User: The target is a phosphatidylethanolamine-binding protein from Colletotrichum, or possibly one domain of it, and the design is a 70-residue minibinder.

Target sequence: MNAYVEVTLSWLLKNSRAHDTKSFYTSPAFASHSEQTITVTSPDCGASPATLGPEYITEGGGRIPALSWSAPLDLESKVKEWLIVVEDPDAPLPTPICHGVYGGIAPEKKQVNPKDFEIEDEGKSLLKGGFHWGKGRREGVYVPPRPLMNHGTHRYFFQIVALSEPLDRTMLEARATREQVAGAIQGKVLGWGMWVGSCERKWT

Starting binder: MPFFDYDDDDLDDLLDRIIRIIDALIDIIERIRRRNRDRDDRDRRRATFLIAFLKAMRSELRNADDDVFI

Predicted complex (target, then binder):
């Protein structure tokens, strides 16, 4: 898109943002989990909230931030799987844009790194980290940030969910949507937490 | 309906609404330019440039993809 046109569009849409109340962690499965109980950090980017450097946006190569998390020992002892959902609540659409869905993460795995998101078996949506990718806004394992130019700072919610039961393998292998996992986790949420990375595209 | 029952139609709806506003603005500016045909050339050049920009913007939005909103 022409830069003059994109900046004009951003100005028109400058107040269409901050859709936090439509984010994944606010869906019905979290009705009894209003507070975060999982602490999420990034070995690459530090504590939440953090600024995403250029290598983390589309034009810089779209590196996914490494994530590391921990929960209280009594919660961790019950975990059968982890789920990660990545969203941008600041995009000018009525609901947050989904940047990725990652289910089937083994209970002993409390860190993910960029190599974990490399494809192991595309036909089963299986990644080298041993888990599956779902459907984000676009095709691919991960949709990197490319916020609308001059639309202000966009936050990216990297949401980690502790599950008391594994998700259905057929659903995961078929690249689960955010909608499918939101329904499938009903009654299975033990707790959650999120890491927030932010960036802005400026026209200079 | 499900909590996350939004899809690509939300983007198309937003862009269509913006395009309708652009069409209305073009019509208004064309009427102002016609009404002021005997006025200062500067004002006519401003209207002509604005109409050209709005038409270019409309064209860009008709061809937009999801990259604009990610």
């Amino acid at each position: 898109m022409n830069a003059y046109v994109e900046v004009t569009l951003s100005w028109l849409l400058k107040n269409s943002r901050a859709h936090d109340t439509k984010s994944f962690y606010t869906s019905p499965a979290f009705a009894s989990h209003s507070e975060q109980t999982i602490t999420v950090t990034s070995p690459d980017c530090g504590a939440s909230p953090a600024t995403l450097g250029p290598e983390y946006i589309t034009e810089g190569g779209g590196r996914i931030p490494a994530l590391s998390w921990s929960a209280p020992l009594d919660l961790e002892s019950k975990v059968k799987e982890w789920l990660i959902v990545v969203e941008d609540p600041d995009a000018p659409l009525p609901t947050p844009i989904c940047h990725g869905v990652y289910g089937g993460i083994a209970p002993e795995k409390k860190q993910v790194n960029p190599k974990d998101f490399e494809i192991e078996d595309e036909g089963k949506s299986l990644l080298k980290g041993g888990f599956h990718w779902g459907k984000g806004r676009r095709e691919g394992v991960y949709v990197p940030p490319r916020p609308l130019m001059n639309h202000g700072t966009h936050r990216y919610f990297f949401q980690i969910v502790a599950l008391s039961e594994p998700l259905d393998r057929t659903m995961l292998e078929a690249r689960a949507t955010r909608e499918q996992v939101a329904g499938a986790i009903q009654g299975k949420v033990l707790g959650w937490g999120m890491w927030v990375g932010s960036c802005e595209r400026k026209w200079t | 309906m499900p909590f996350f029952d939004y899809d690509d139609d939300d983007l198309d709806d937003l862009l269509d609404r913006i395009i309708r506003i652009i069409d209305a603005l073009i019509d208004i500016i064309e009427r102002i330019r016609r009404r002021n045909r005997d006025r200062d050339d500067r004002d006519r050049r401003r209207a002509t440039f604005l109409i050209a920009f709005l038409k270019a913007m409309r064209s860009e939005l008709r061809n937009a993809d999801d990259d604009v909103f990610i």

What is the site like?

Reply: The target offers a largely nonpolar helical face around V5, T8, L9 and L13, a loop from P92 to T95, and positive charges at R137, R138 and R146. The binder meets it with two helices and the loops at either end. All structures and binding effects discussed here are computed, not measured.

User: What do the binder substitutions I18V and A56L do?

Reply: Predicted affinity increases, making this the current lead. In the first helix, V18 touches target L9, whereas isoleucine touched L13. In the second, L56 reaches target V5, which alanine did not. Fuller coverage of the nonpolar face may explain the gain, though neither substitution is tried alone.

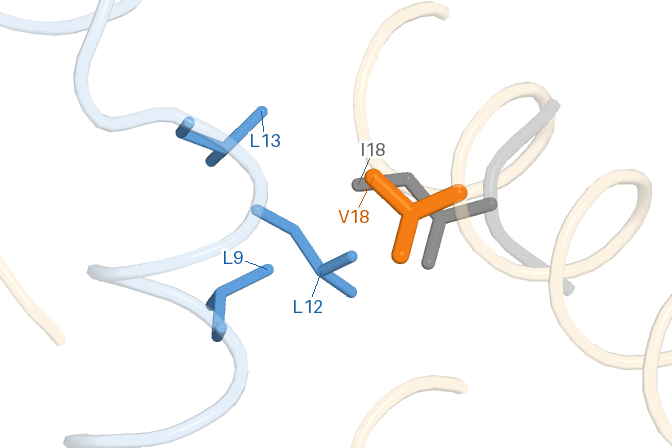
I18V near target L9, L12 and L13, with the old side chain gray, the new one orange and target residues blue. Only one of the repeated predictions is pictured each time, with dashes for its possible hydrogen bonds; only those that persist from model to model count as bonds in the text.

User: What about L56G, D66L and I70T?

Reply: They are predicted to destabilize the complex severely, leaving no reliable binding arrangement. Glycine removes the side chain resting on target V5, leucine cannot keep D66's salt bridge to target R137, and threonine offers less nonpolar surface where I70 met target I97 and R137. Any of these could matter.

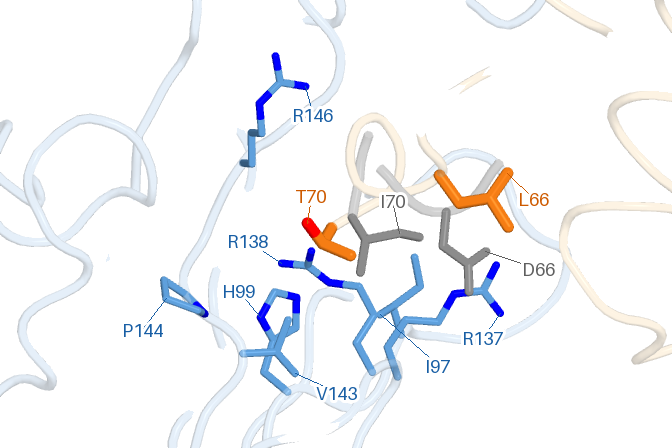
I70T and D66L with target I97, R137, R138 and R146.

User: And Y6E, F53M, E60V and I70D?

Reply: This variant underperforms badly in silico, and its placement is uncertain. Binder F53 had covered target Y4, V5 and T8, while E60 hydrogen-bonded to the backbone of target N2, which valine's side chain cannot do. Acids also replace Y6 and I70, which both lay against target R137, so adding negative charge there does not rescue this combination.

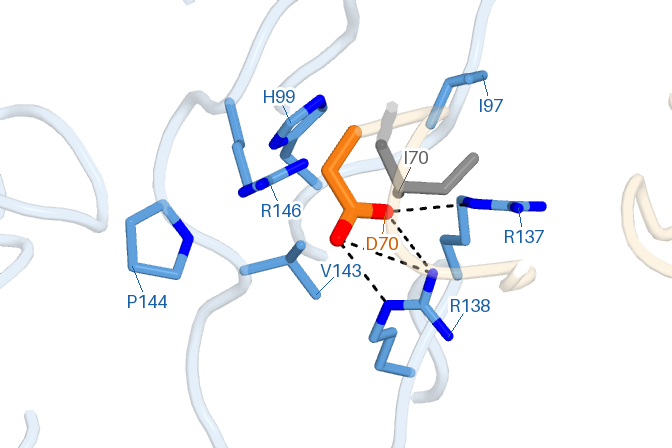
I70D beside target I97, R137 and R146.

User: How does the step with D10E, R44G and V68L fare?

Reply: It outperforms the current lead in silico and replaces it. Binder D10 formed a salt bridge with target R137; the longer glutamate instead lies against target P94 and T95, hydrogen-bonding to T95's side chain and backbone. L68 keeps valine's contact with target M1 and adds L9, while position 44 stays off the interface. Extra reach at 10 and 68 plausibly helps.

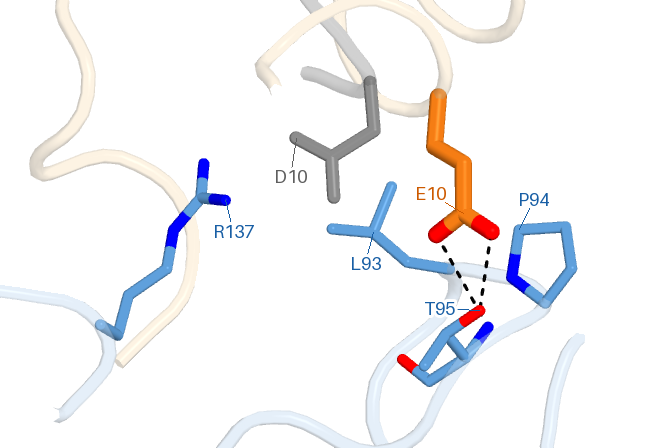
D10E with target P94, T95 and R137.

User: What happens with F53I and L68V?

Reply: Predicted affinity decreases sharply, and no dependable complex emerges. Isoleucine lacks the broad ring that covered target Y4, V5 and T8, and valine shortens the side chain that reached target L9. Earlier leads tolerated V68, so suspicion falls more on F53I, without proof.

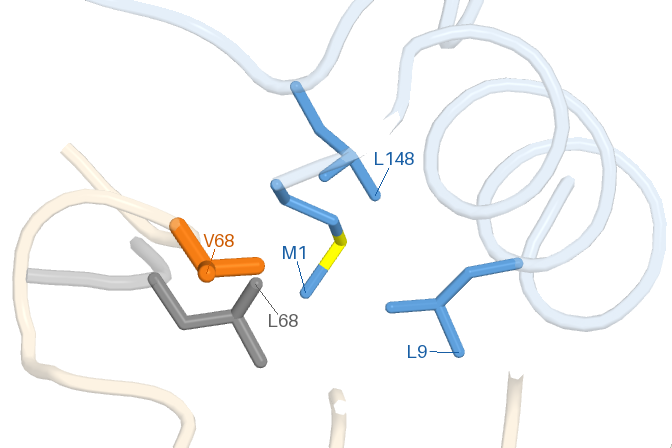
L68V near target M1, L9 and L148.

User: How about L14F with E60D?

Reply: The pair is predicted to be very harmful, with no trustworthy fit. Binder L14 sat among target L13, P92 and L93, where a ring may be too bulky. Aspartate keeps E60's charge but may be too short to reach the backbone of target N2.

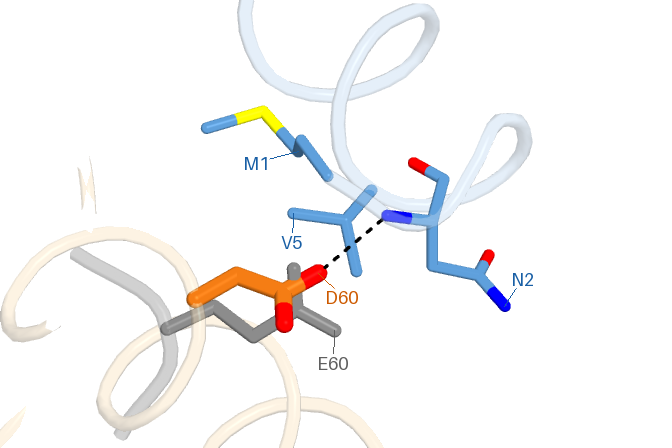
E60D beside target M1, N2 and V5.

User: What do E10M, M57K and D66S give?

Reply: A large decrease in predicted affinity, and the binder cannot be placed reliably. Methionine cannot reproduce E10's hydrogen bonds to target T95, and lysine brings a charge to where M57 touched target V5, T8 and L9. D66 bonded to target R138 through its backbone, which serine could in principle still do.

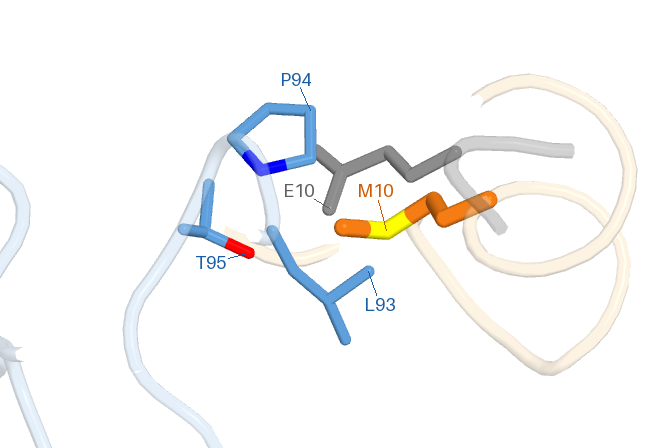
E10M next to target L93, P94 and T95.

User: And F3N, L11I and D66A?

Reply: Together they are predicted to be harmless but no improvement, so the current lead stays. N3 gives up phenylalanine's contacts with target K22, S27 and P28, suggesting that patch is dispensable. I11 still touches target L93, and the backbone hydrogen bond at binder position 66 moves from target R138 to R137.

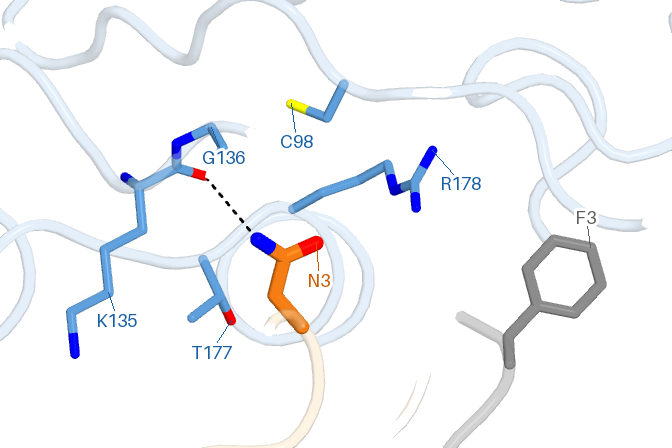
F3N, with the old binder laid onto the new pose, and target K135, G136, T177 and R178.

User: What comes of M1S, D9P, A24R and R46A?

Reply: They are predicted to stabilize the complex and become part of the current lead. None of these binder positions touches the target consistently, before or after. Elsewhere, binder D66 gains a backbone hydrogen bond to target R137, while F3 and F4 lose some contacts. The contacts do not clearly explain the gain.

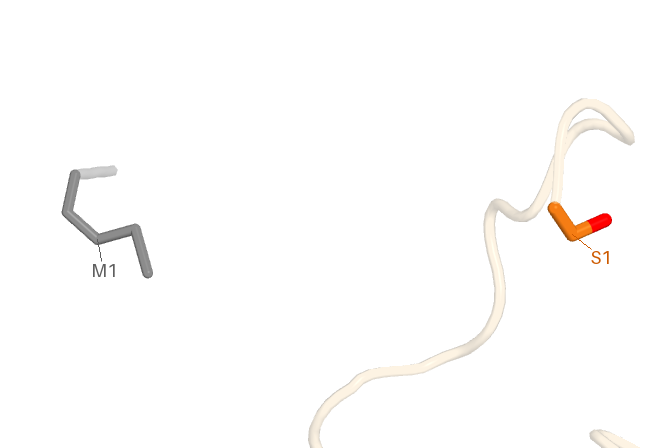
M1S, with the old binder laid onto the new pose and no target residue close enough to draw.

User: What if F53I, E60D and L61I are combined?

Reply: In silico, this underperforms by a wide margin. I53 loses hold of target Y4, V5 and T8. D60 keeps V5 but loses M1 and the hydrogen bond to N2, and I61 only grazes target M1 and L9, where leucine rested on L9. Binder L56 and M57 also lose contacts, suggesting the second helix fits less closely.

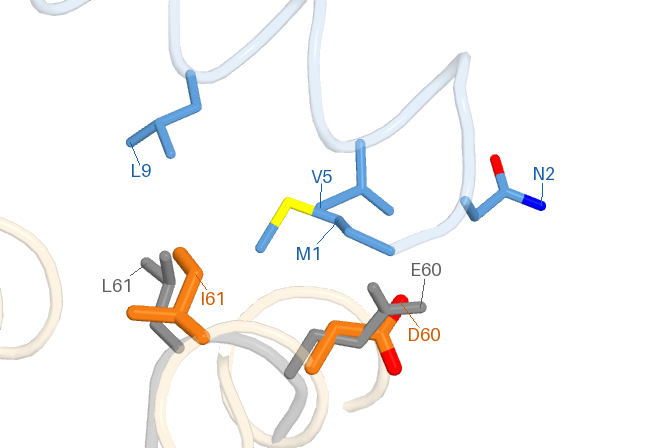
E60D and L61I with target M1, N2, V5 and L9.

User: What is the effect of E10L, L14I and L68G?

Reply: They are predicted to be strongly destabilizing, and no convincing arrangement remains. Leucine lacks the polar group E10 offered target T95. Isoleucine branches nearer the backbone than L14 and may fit target L13, P92 and L93 less well. Glycine removes the side chain that met target M1 and L9.

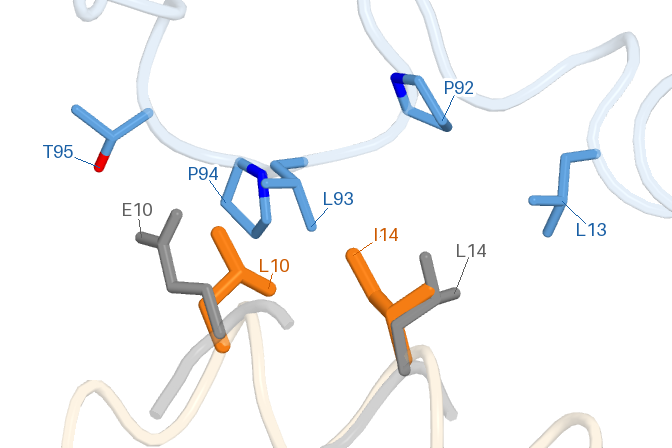
E10L and L14I, with the variant laid onto the earlier design's pose, near target L13, P92, L93, P94 and T95.

User: And E10H, E60H and L68V?

Reply: Predicted affinity falls steeply. The binder shifts, with H10 away from target P94 and T95, and H60 touching target M1 and L9 without the hydrogen bond to N2. V68 retains only target M1, and binder D8 loses its salt bridge to target R137. The glutamates may help hold the binder in register.

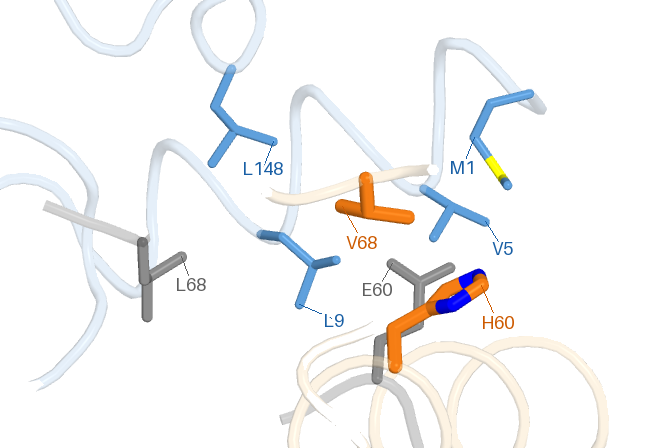
E60H and L68V, with the old binder laid onto the new pose, near target M1, V5, L9 and L148.

User: How do D8F, F53N, E60L and L68V compare?

Reply: They underperform heavily in silico, with no credible placement. F8 cannot form a salt bridge with target R137, N53 puts a small polar group in place of the ring, L60 lacks the group that bonded to target N2, and V68 has less reach. Their separate costs are unknown.

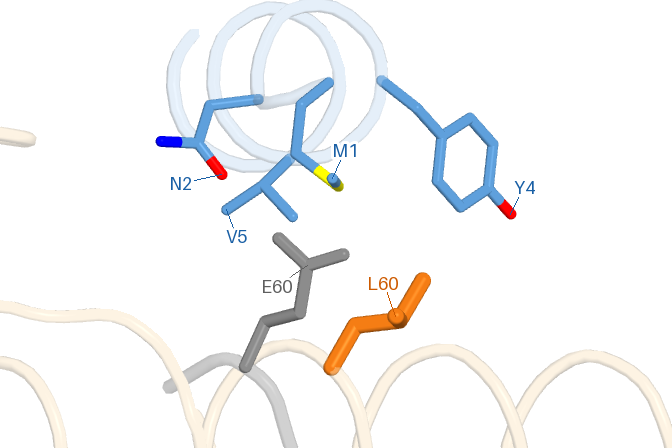
E60L beside target M1, N2, Y4 and V5.

User: What about Y6K, L11A, R20K and E30K?

Reply: This step is predicted to be helpful and gives a new current lead. A11 still touches target L93, so a large side chain seems unnecessary there. The other substituted positions remain off the interface. Binder L68 gains target L148 while I70 loses target V143, but the source of the benefit is unclear.

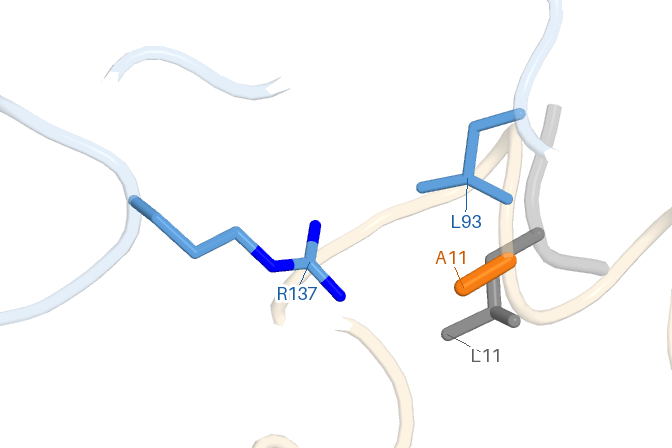
L11A with target L93 and R137.

User: What do D67E and L68F do?

Reply: Predicted affinity decreases greatly. E67 still touches target R138 but loses aspartate's salt bridge. F68 meets target M1, L9 and L148 as leucine did, yet neighboring binder F69 loses L148. The larger side chains may disturb the fit of this loop.

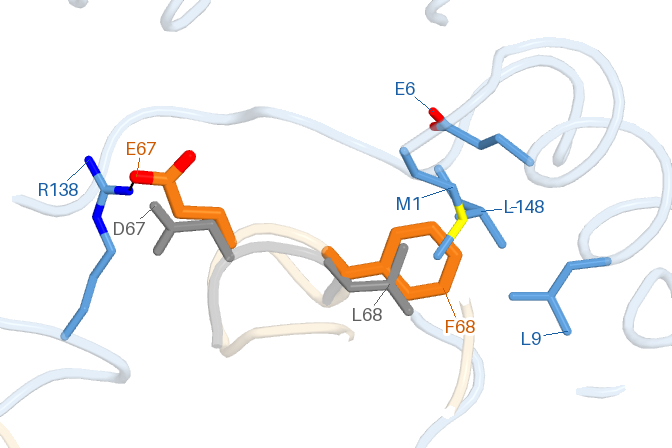
L68F and D67E with target M1, L9, R138 and L148.

User: And F53Y, E60R, L61T and L68Y?

Reply: The set is predicted to be very harmful. Y53 hydrogen-bonds to target T8 and the Y4 backbone but leaves V5. Y68 hydrogen-bonds to the backbones of target M1 and L148 but leaves L9. R60 loses the bond to target N2, while T61 still touches target L9. Binder V18, L56 and F69 also lose contacts, so the new hydrogen bonds apparently do not repay the lost packing.

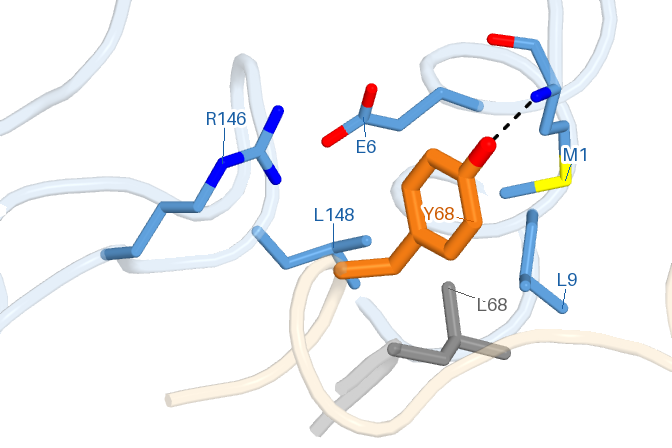
L68Y near target M1, L9, R146 and L148.

User: Which design is best overall?

Reply: The current lead, reached with Y6K, L11A, R20K and E30K. It also carries I18V, A56L, D10E, R44G, V68L, M1S, D9P, A24R and R46A. It far outperforms the starting binder in silico, with a confidently predicted interface.

Final binder: SPFFDKDDPEADDLLDRVIKIIDRLIDIIKRIRRRNRDRDDRDGRAATFLIAFLKLMRSELRNADDDLFI

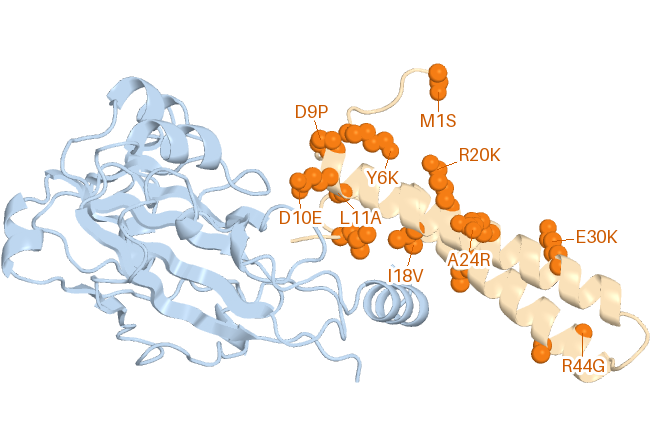
The whole final complex, with the target pale blue, the binder pale orange and side chains that differ from the start as orange spheres.

User: What does this target want from a binder?

Reply: The predictions favor nonpolar coverage of the target's helical face by binder F53, L56, M57 and L61, with V18 reaching target L9 and L14 bridging target L13, P92 and L93. In the binder's end loop, they favor L68 against target M1, L9 and L148, F69 against P92, L93 and L148, and I70 beside R138 and R146.

Around that core, they favor glutamates at binder positions 10 and 60, hydrogen-bonding to target T95 and N2, and aspartates at 8 and 67, pairing with target R137 and R138. Binder positions 3, 11 and 66 appear more tolerant.

They argue against replacing F53 or either glutamate, putting charge at 57, reshaping L14, or using glycine or an aromatic ring at 68. Since every substitution comes in a group, these preferences are inferences about individual positions.